# Minibinder mutants against a WXG100 family protein

The target was a WXG100 family type VII secretion target from Bacillota.

Target sequence: MPRIYLNEEVLSQALQQFDQMIQDLNHNKRVVSNVHNLLLSSWSQLGVGKKAISDLESFKKDIERRMEELESDKRELKGAMDLLKALDQSYDYMGPKY

Starting binder: HPISALRNLRDMILSDADTDDDDSEDARINRRLARFGKRILRNVLDGYKELYESSGGDPEVKKIIEELKEMIKSVA

Computed backbone of the complex, before any changes:
Amino acid sequence: MPRIYLNEEVLSQALQQFDQMIQDLNHNKRVVSNVHNLLLSSWSQLGVGKKAISDLESFKKDIERRMEELESDKRELKGAMDLLKALDQSYDYMGPKY
Amino acid sequence: HPISALRNLRDMILSDADTDDDDSEDARINRRLARFGKRILRNVLDGYKELYESSGGDPEVKKIIEELKEMIKSVA
Repeated sequence: MPRIYLNEEVLSQALQQFDQMIQDLNHNKRVVSNVHNLLLSSWSQLGVGKKAISDLESFKKDIERRMEELESDKRELKGAMDLLKALDQSYDYMGPKY
Repeated sequence: HPISALRNLRDMILSDADTDDDDSEDARINRRLARFGKRILRNVLDGYKELYESSGGDPEVKKIIEELKEMIKSVA
């Protein structure tokens, strides 16, 4: 079985980039949630700004969906790394003689 | 408090709209989120205009409206 090249530093950097993107989206979600809560407390009893309140809810859900997609991609990358690492460690390839 | 929260939303839109000529799927999603955020700012402005009329011309609401107009211009 040929040796599979695995650059752990590049792959670890990719995992860290997923974590950073998820953290940034979580911050974005808090920013949107703060505006959403502000308008809900101020406007909903007056019947004002229903379109903005609805859009803020949809925006928050879009951010959550993107975060879930990134978490899934991160898990897939980690799983692929673990598989390639296991294959690389399972047997040395000595050439086509065999 | 309203101005601060709305300014944070504007800053988020600017951050998400920064492209660096990046064609990645992540960059395309961020640009879509920025466009959505711009729509939200305009709808929030409309809501404050409704509130201004229903309050009989509250000067604090008018101040928020003028700040929002500047924020919307800055993300156009």

All structures and binding effects here were computed, and none was measured.

## Binder helix 2

The Ser54Ile mutant was predicted to bind better than the starting design. Serine had made no steady contact, whereas isoleucine grazed target Leu46 and Val48, perhaps giving these nonpolar side chains a little cover. This mutant became the template, the best design so far and the background for further mutations.

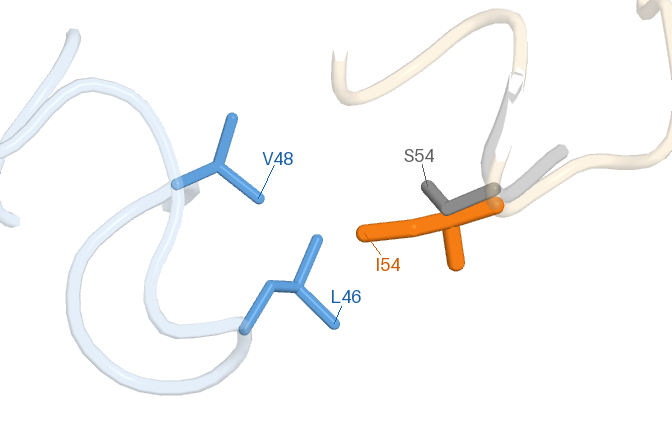
Ser54Ile beside target Leu46 and Val48, with the old side chain gray, the new one orange and target residues blue. Dashes in these pictures mark polar contacts in a single prediction; the text counts only contacts that most of the models share.

Predicted binding with Asn43Phe worsened sharply, and the template was kept. Asparagine had rested against target Lys51 and Ala52 and hydrogen-bonded to Asp55. A bulky phenyl ring cannot make that bond, but the mutant could not be placed reliably, so its contacts remained unknown.

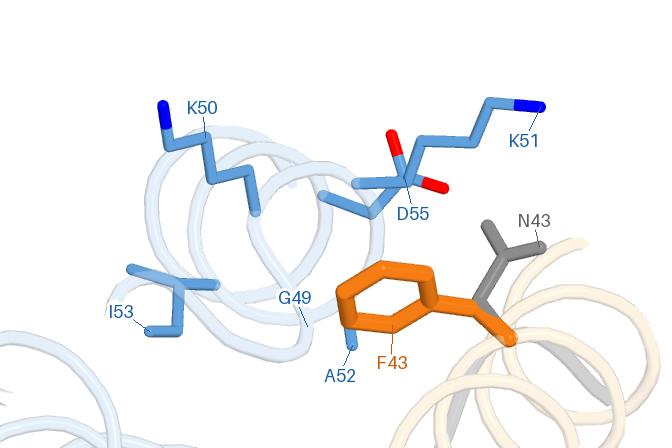
Asn43Phe laid onto the template's pose, with target Gly49 through Ile53 and Asp55.

Tyr48Ile was a large loss for computed binding and was dropped. Both side chains lay against target Trp43, so contact alone did not explain the difference. An aromatic ring may have matched the flat indole better than a branched aliphatic group.

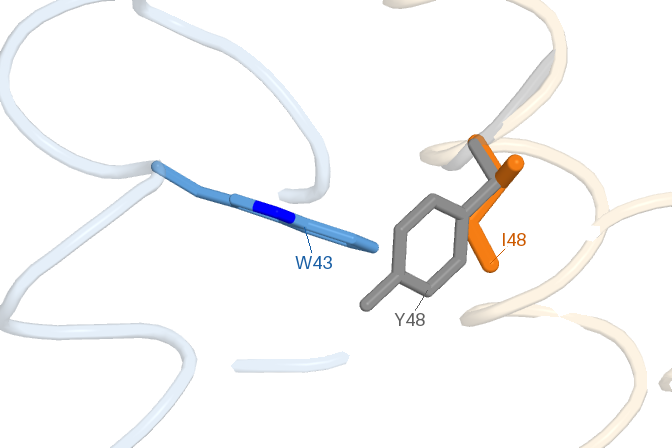
Tyr48Ile beside target Trp43.

With Arg39Tyr, the binder's expected affinity fell below the template's. A salt bridge to target Asp55 gave way to a hydrogen bond to target Lys51, apparently a poor exchange for a charge pair. Arginine stayed.

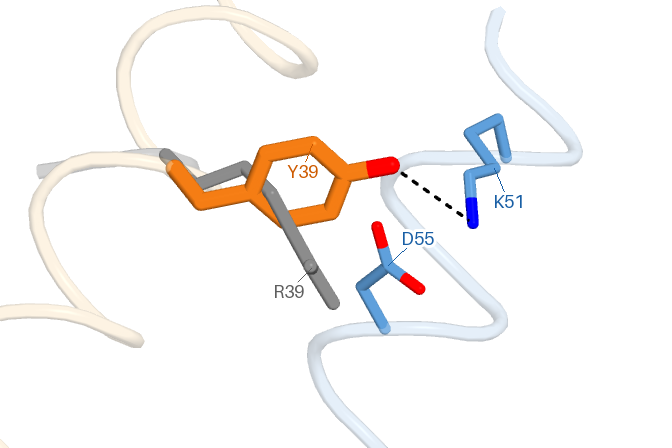
Arg39Tyr with target Lys51 and Asp55.

## Both binder helices

According to the prediction, the Leu9Ala mutant bound far worse than the template and was set aside. Leucine, on helix 1, had covered target Val31 and Val35, while alanine met target Leu84 in a different binding pose. The larger side chain probably helped anchor the binder at its original site.

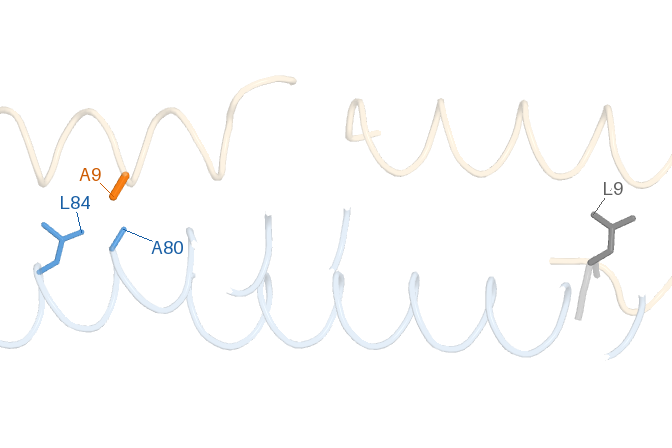
Leu9Ala with target Ala80 and Leu84, the old binder laid onto the new pose.

The Phe36Lys mutant, on helix 2, was modelled to bind about as well as the template. The ring had spanned target Asp55, Ser58 and Phe59. Lysine kept the Phe59 contact and formed a salt bridge to target Asp62, which may have offset the lost packing. The template retained phenylalanine.

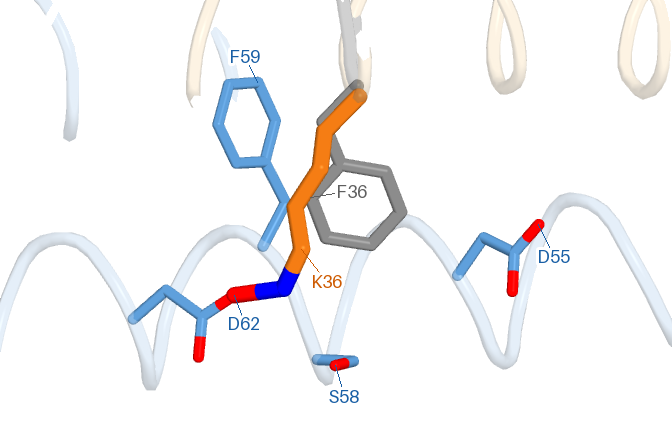
Phe36Lys with target Asp55, Ser58, Phe59 and Asp62.

Computed binding with Glu50Thr, also on helix 2, worsened. Threonine still touched Val48 in a target loop but lacked glutamate's hydrogen bond to the backbone of target Gly49, plausibly because it was too short. Glutamate was kept.

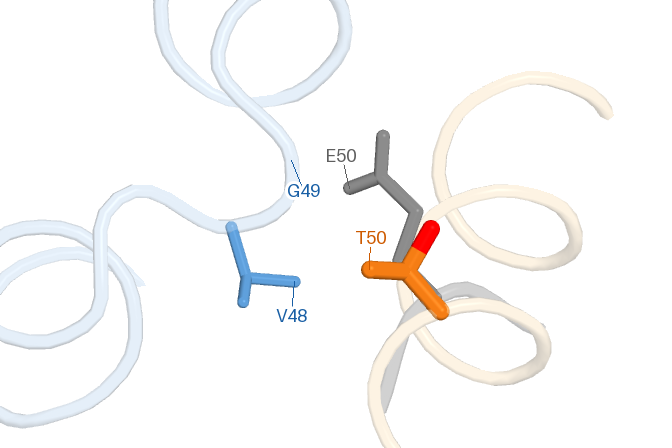
Glu50Thr beside target Val48 and Gly49.

Ile40Met, midway along helix 2, was a predicted loss for binding and was not adopted. Both residues sat against target Asp55, Leu56 and Phe59, so the contacts offered no explanation. The stiffer, branched isoleucine may simply have fitted better.

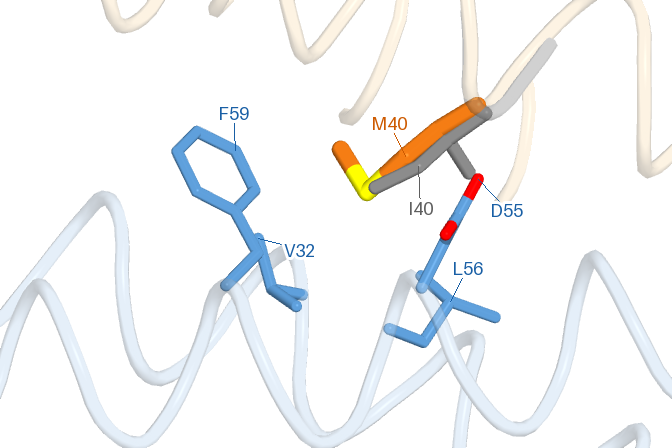
Ile40Met with target Val32, Asp55, Leu56 and Phe59.

When the binder carried Asp16Phe on helix 1, its predicted affinity rose. Aspartate's hydrogen bond to target Asn28 was replaced by ring contacts with target Leu25 and Phe59. Burying this nonpolar surface seemingly outweighed the loss of both that bond and the contact between binder Met12 and target Val31. This mutant, carrying Ile54 and Phe16, became the template.

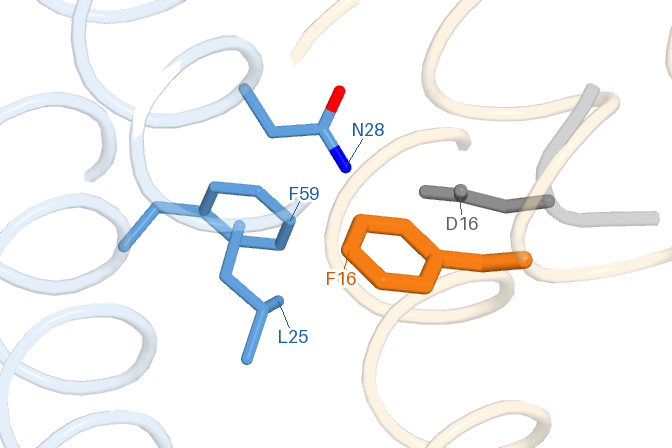
Asp16Phe with target Leu25, Asn28 and Phe59.

The prediction put the Ile40His mutant far below the new template in binding. Histidine stayed against target Asp55 but lost Leu56 and Phe59, and binder Phe36 came away from target Asp55, Ser58 and Phe59. A polar ring probably suited this largely nonpolar spot poorly and disturbed its neighbor. Isoleucine remained.

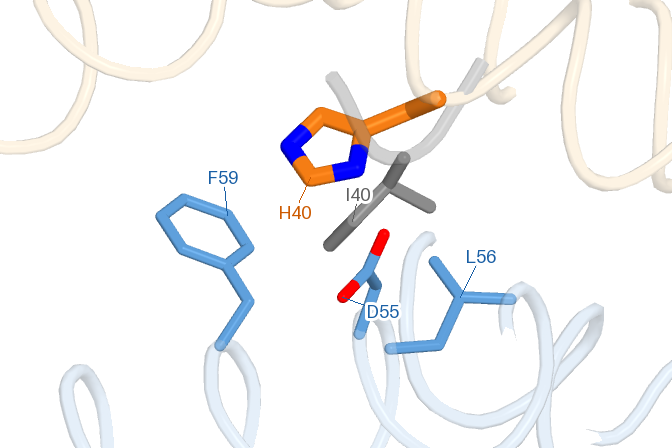
Ile40His with target Asp55, Leu56 and Phe59.

The Glu50Arg mutant was expected to bind worse and was discarded. Like threonine, arginine kept target Val48 but lost the bond to the Gly49 backbone, suggesting that length was no substitute for a well-placed hydrogen-bond acceptor. Binder Phe16 also parted from target Leu25 and Phe59, which may have contributed.

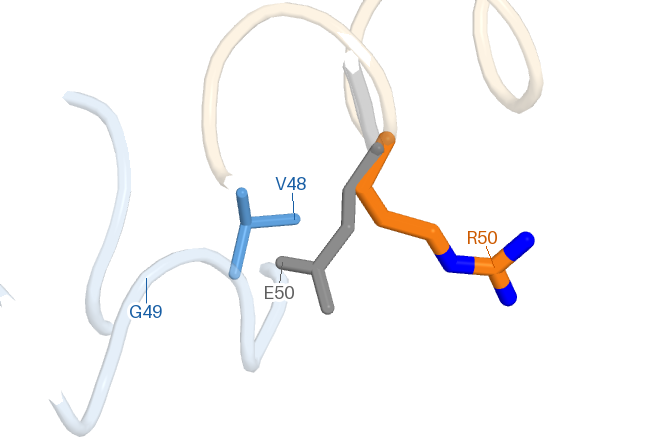
Glu50Arg beside target Val48 and Gly49.

## The ends of binder helix 1

Modelled binding with Pro2Val held about level. Proline had only brushed target Leu38, and valine brushed both Leu38 and Leu39. Binder Val44 and Tyr48 also gained contact with target Leu39, to no evident benefit, so the template was unchanged.

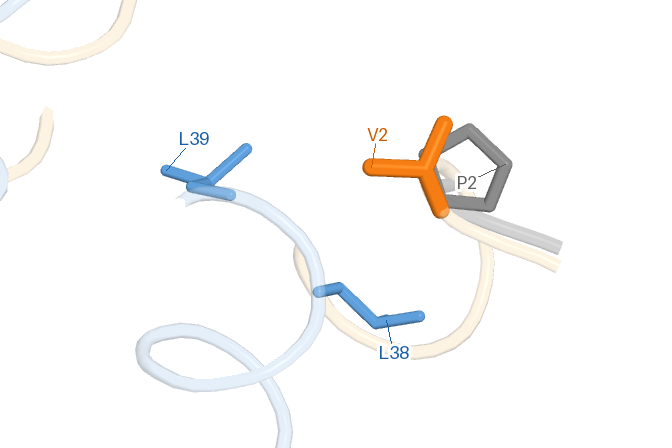
Pro2Val beside target Leu38 and Leu39.

Phe16Trp was a loss for predicted binding. Tryptophan kept target Phe59 but traded Leu25 for the polar Asn28, while binder Met12 regained target Val31. Phenylalanine, which was retained, was the only residue tried here that reached target Leu25, a possible source of its advantage.

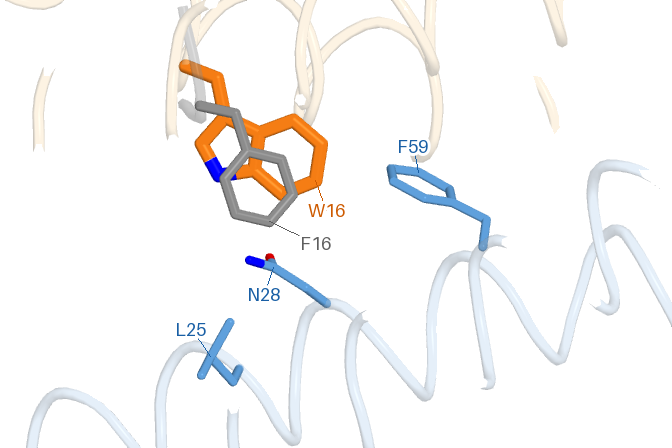
Phe16Trp with target Leu25, Asn28 and Phe59.

With Pro2Leu, the binder's computed affinity fell, and proline stayed. Leucine settled against target Leu38, which proline had only skimmed. The fuller contact did not account for the decline.

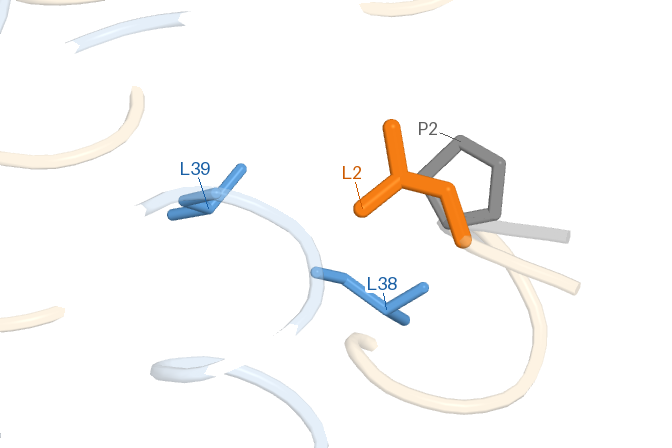
Pro2Leu beside target Leu38 and Leu39.

## Along target Val31 to Gly49

According to the prediction, the Gly47Ile mutant bound far worse than the template. Glycine, on helix 2, had lightly touched target Trp43, Val48 and Gly49, and the mutant gave no dependable binding pose. The helix may have passed too close to the target to admit a branched side chain. Glycine was kept.

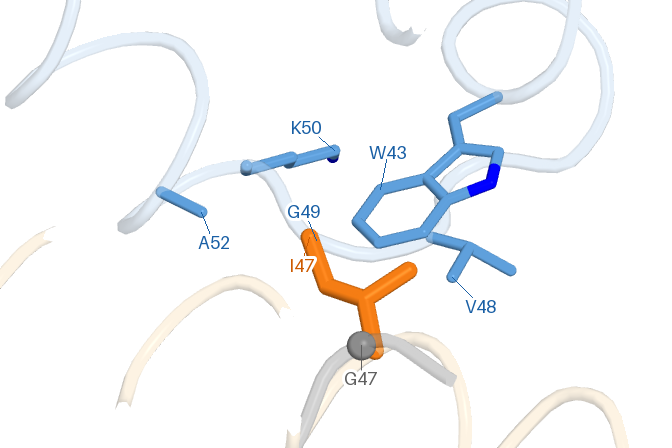
Gly47Ile laid onto the template's pose, with target Trp43, Val48, Gly49, Lys50 and Ala52.

The Leu6Lys mutant, on helix 1, was predicted to bind much more weakly and was dropped. Leucine had nestled against target Val35, whereas lysine only grazed Val35 and Leu38. The pose shifted, separating binder Leu9 from target Val31 and binder Phe16 from target Phe59. A charge was probably costly on this nonpolar surface.

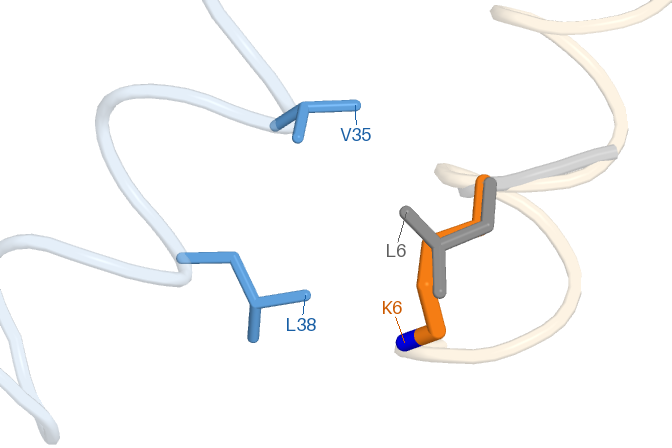
Leu6Lys with target Val35 and Leu38.

Expected binding with Asn8Ser, on the same helix, held roughly steady. Serine touched target Val31 as asparagine had, suggesting that the amide added little. The template kept asparagine.

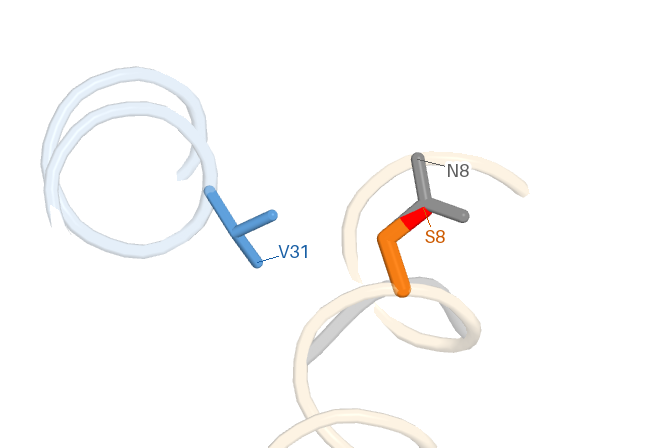
Asn8Ser beside target Val31.

Tyr48Leu, on helix 2, was a loss for modelled binding and was not carried forward. Leucine still met target Trp43, but binder Phe16 lost target Leu25. As with isoleucine, the result was consistent with a preference for an aromatic partner beside the indole.

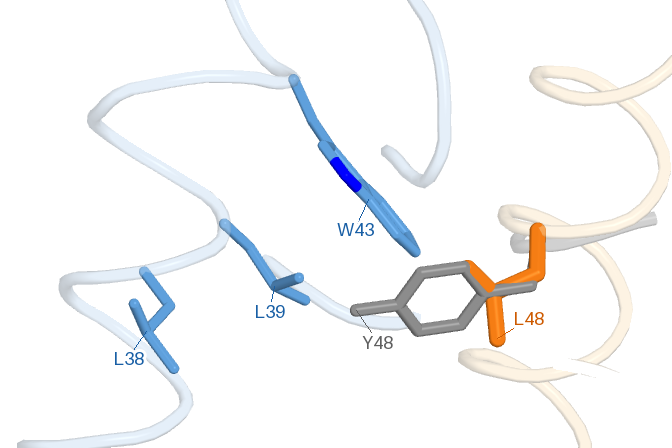
Tyr48Leu with target Leu38, Leu39 and Trp43.

## The whole interface

The best design in the series carried Asp16Phe and Ser54Ile. It was predicted to bind far better than the starting design, and its interface was modelled with confidence.

Best binder: HPISALRNLRDMILSFADTDDDDSEDARINRRLARFGKRILRNVLDGYKELYEISGGDPEVKKIIEELKEMIKSVA

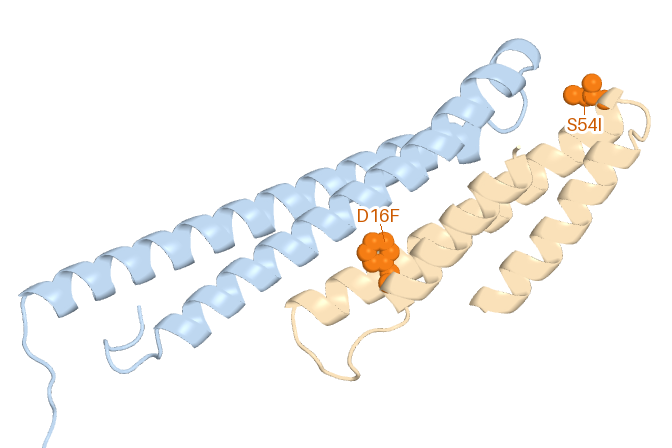
The whole final complex, with the target pale blue, the binder pale orange and the Asp16Phe and Ser54Ile side chains as orange spheres.

On binder helix 1, the predictions favored a nonpolar face: Leu6 and Leu9 against the target's valine patch around Val35, and Phe16 against target Leu25 and Phe59. On helix 2, they favored branched Ile40 against target Leu56 and Phe59, aromatic Tyr48 beside target Trp43, tiny Gly47 by the target loop, and nonpolar Ile54 near target Leu46 and Val48.

Polar residues were preferred at several sites with specific partners: binder Arg39 and Asn43 with target Asp55, and binder Glu50 with the backbone of target Gly49. Binder Met12 and Leu33 also met target Phe59, and binder Asp26 and Ile29 met target Arg66, but these positions were never varied. The binder tolerated valine at position 2, serine at 8 and lysine at 36.

The predictions weighed most heavily against a charged residue at binder position 6, a small one at 9, a polar ring at 40, bulk at 43 or 47, and isoleucine at 48. They also disfavored giving up the polar bonds at 39 and 50, and placing leucine at 2 or 48, tryptophan at 16 or methionine at 40.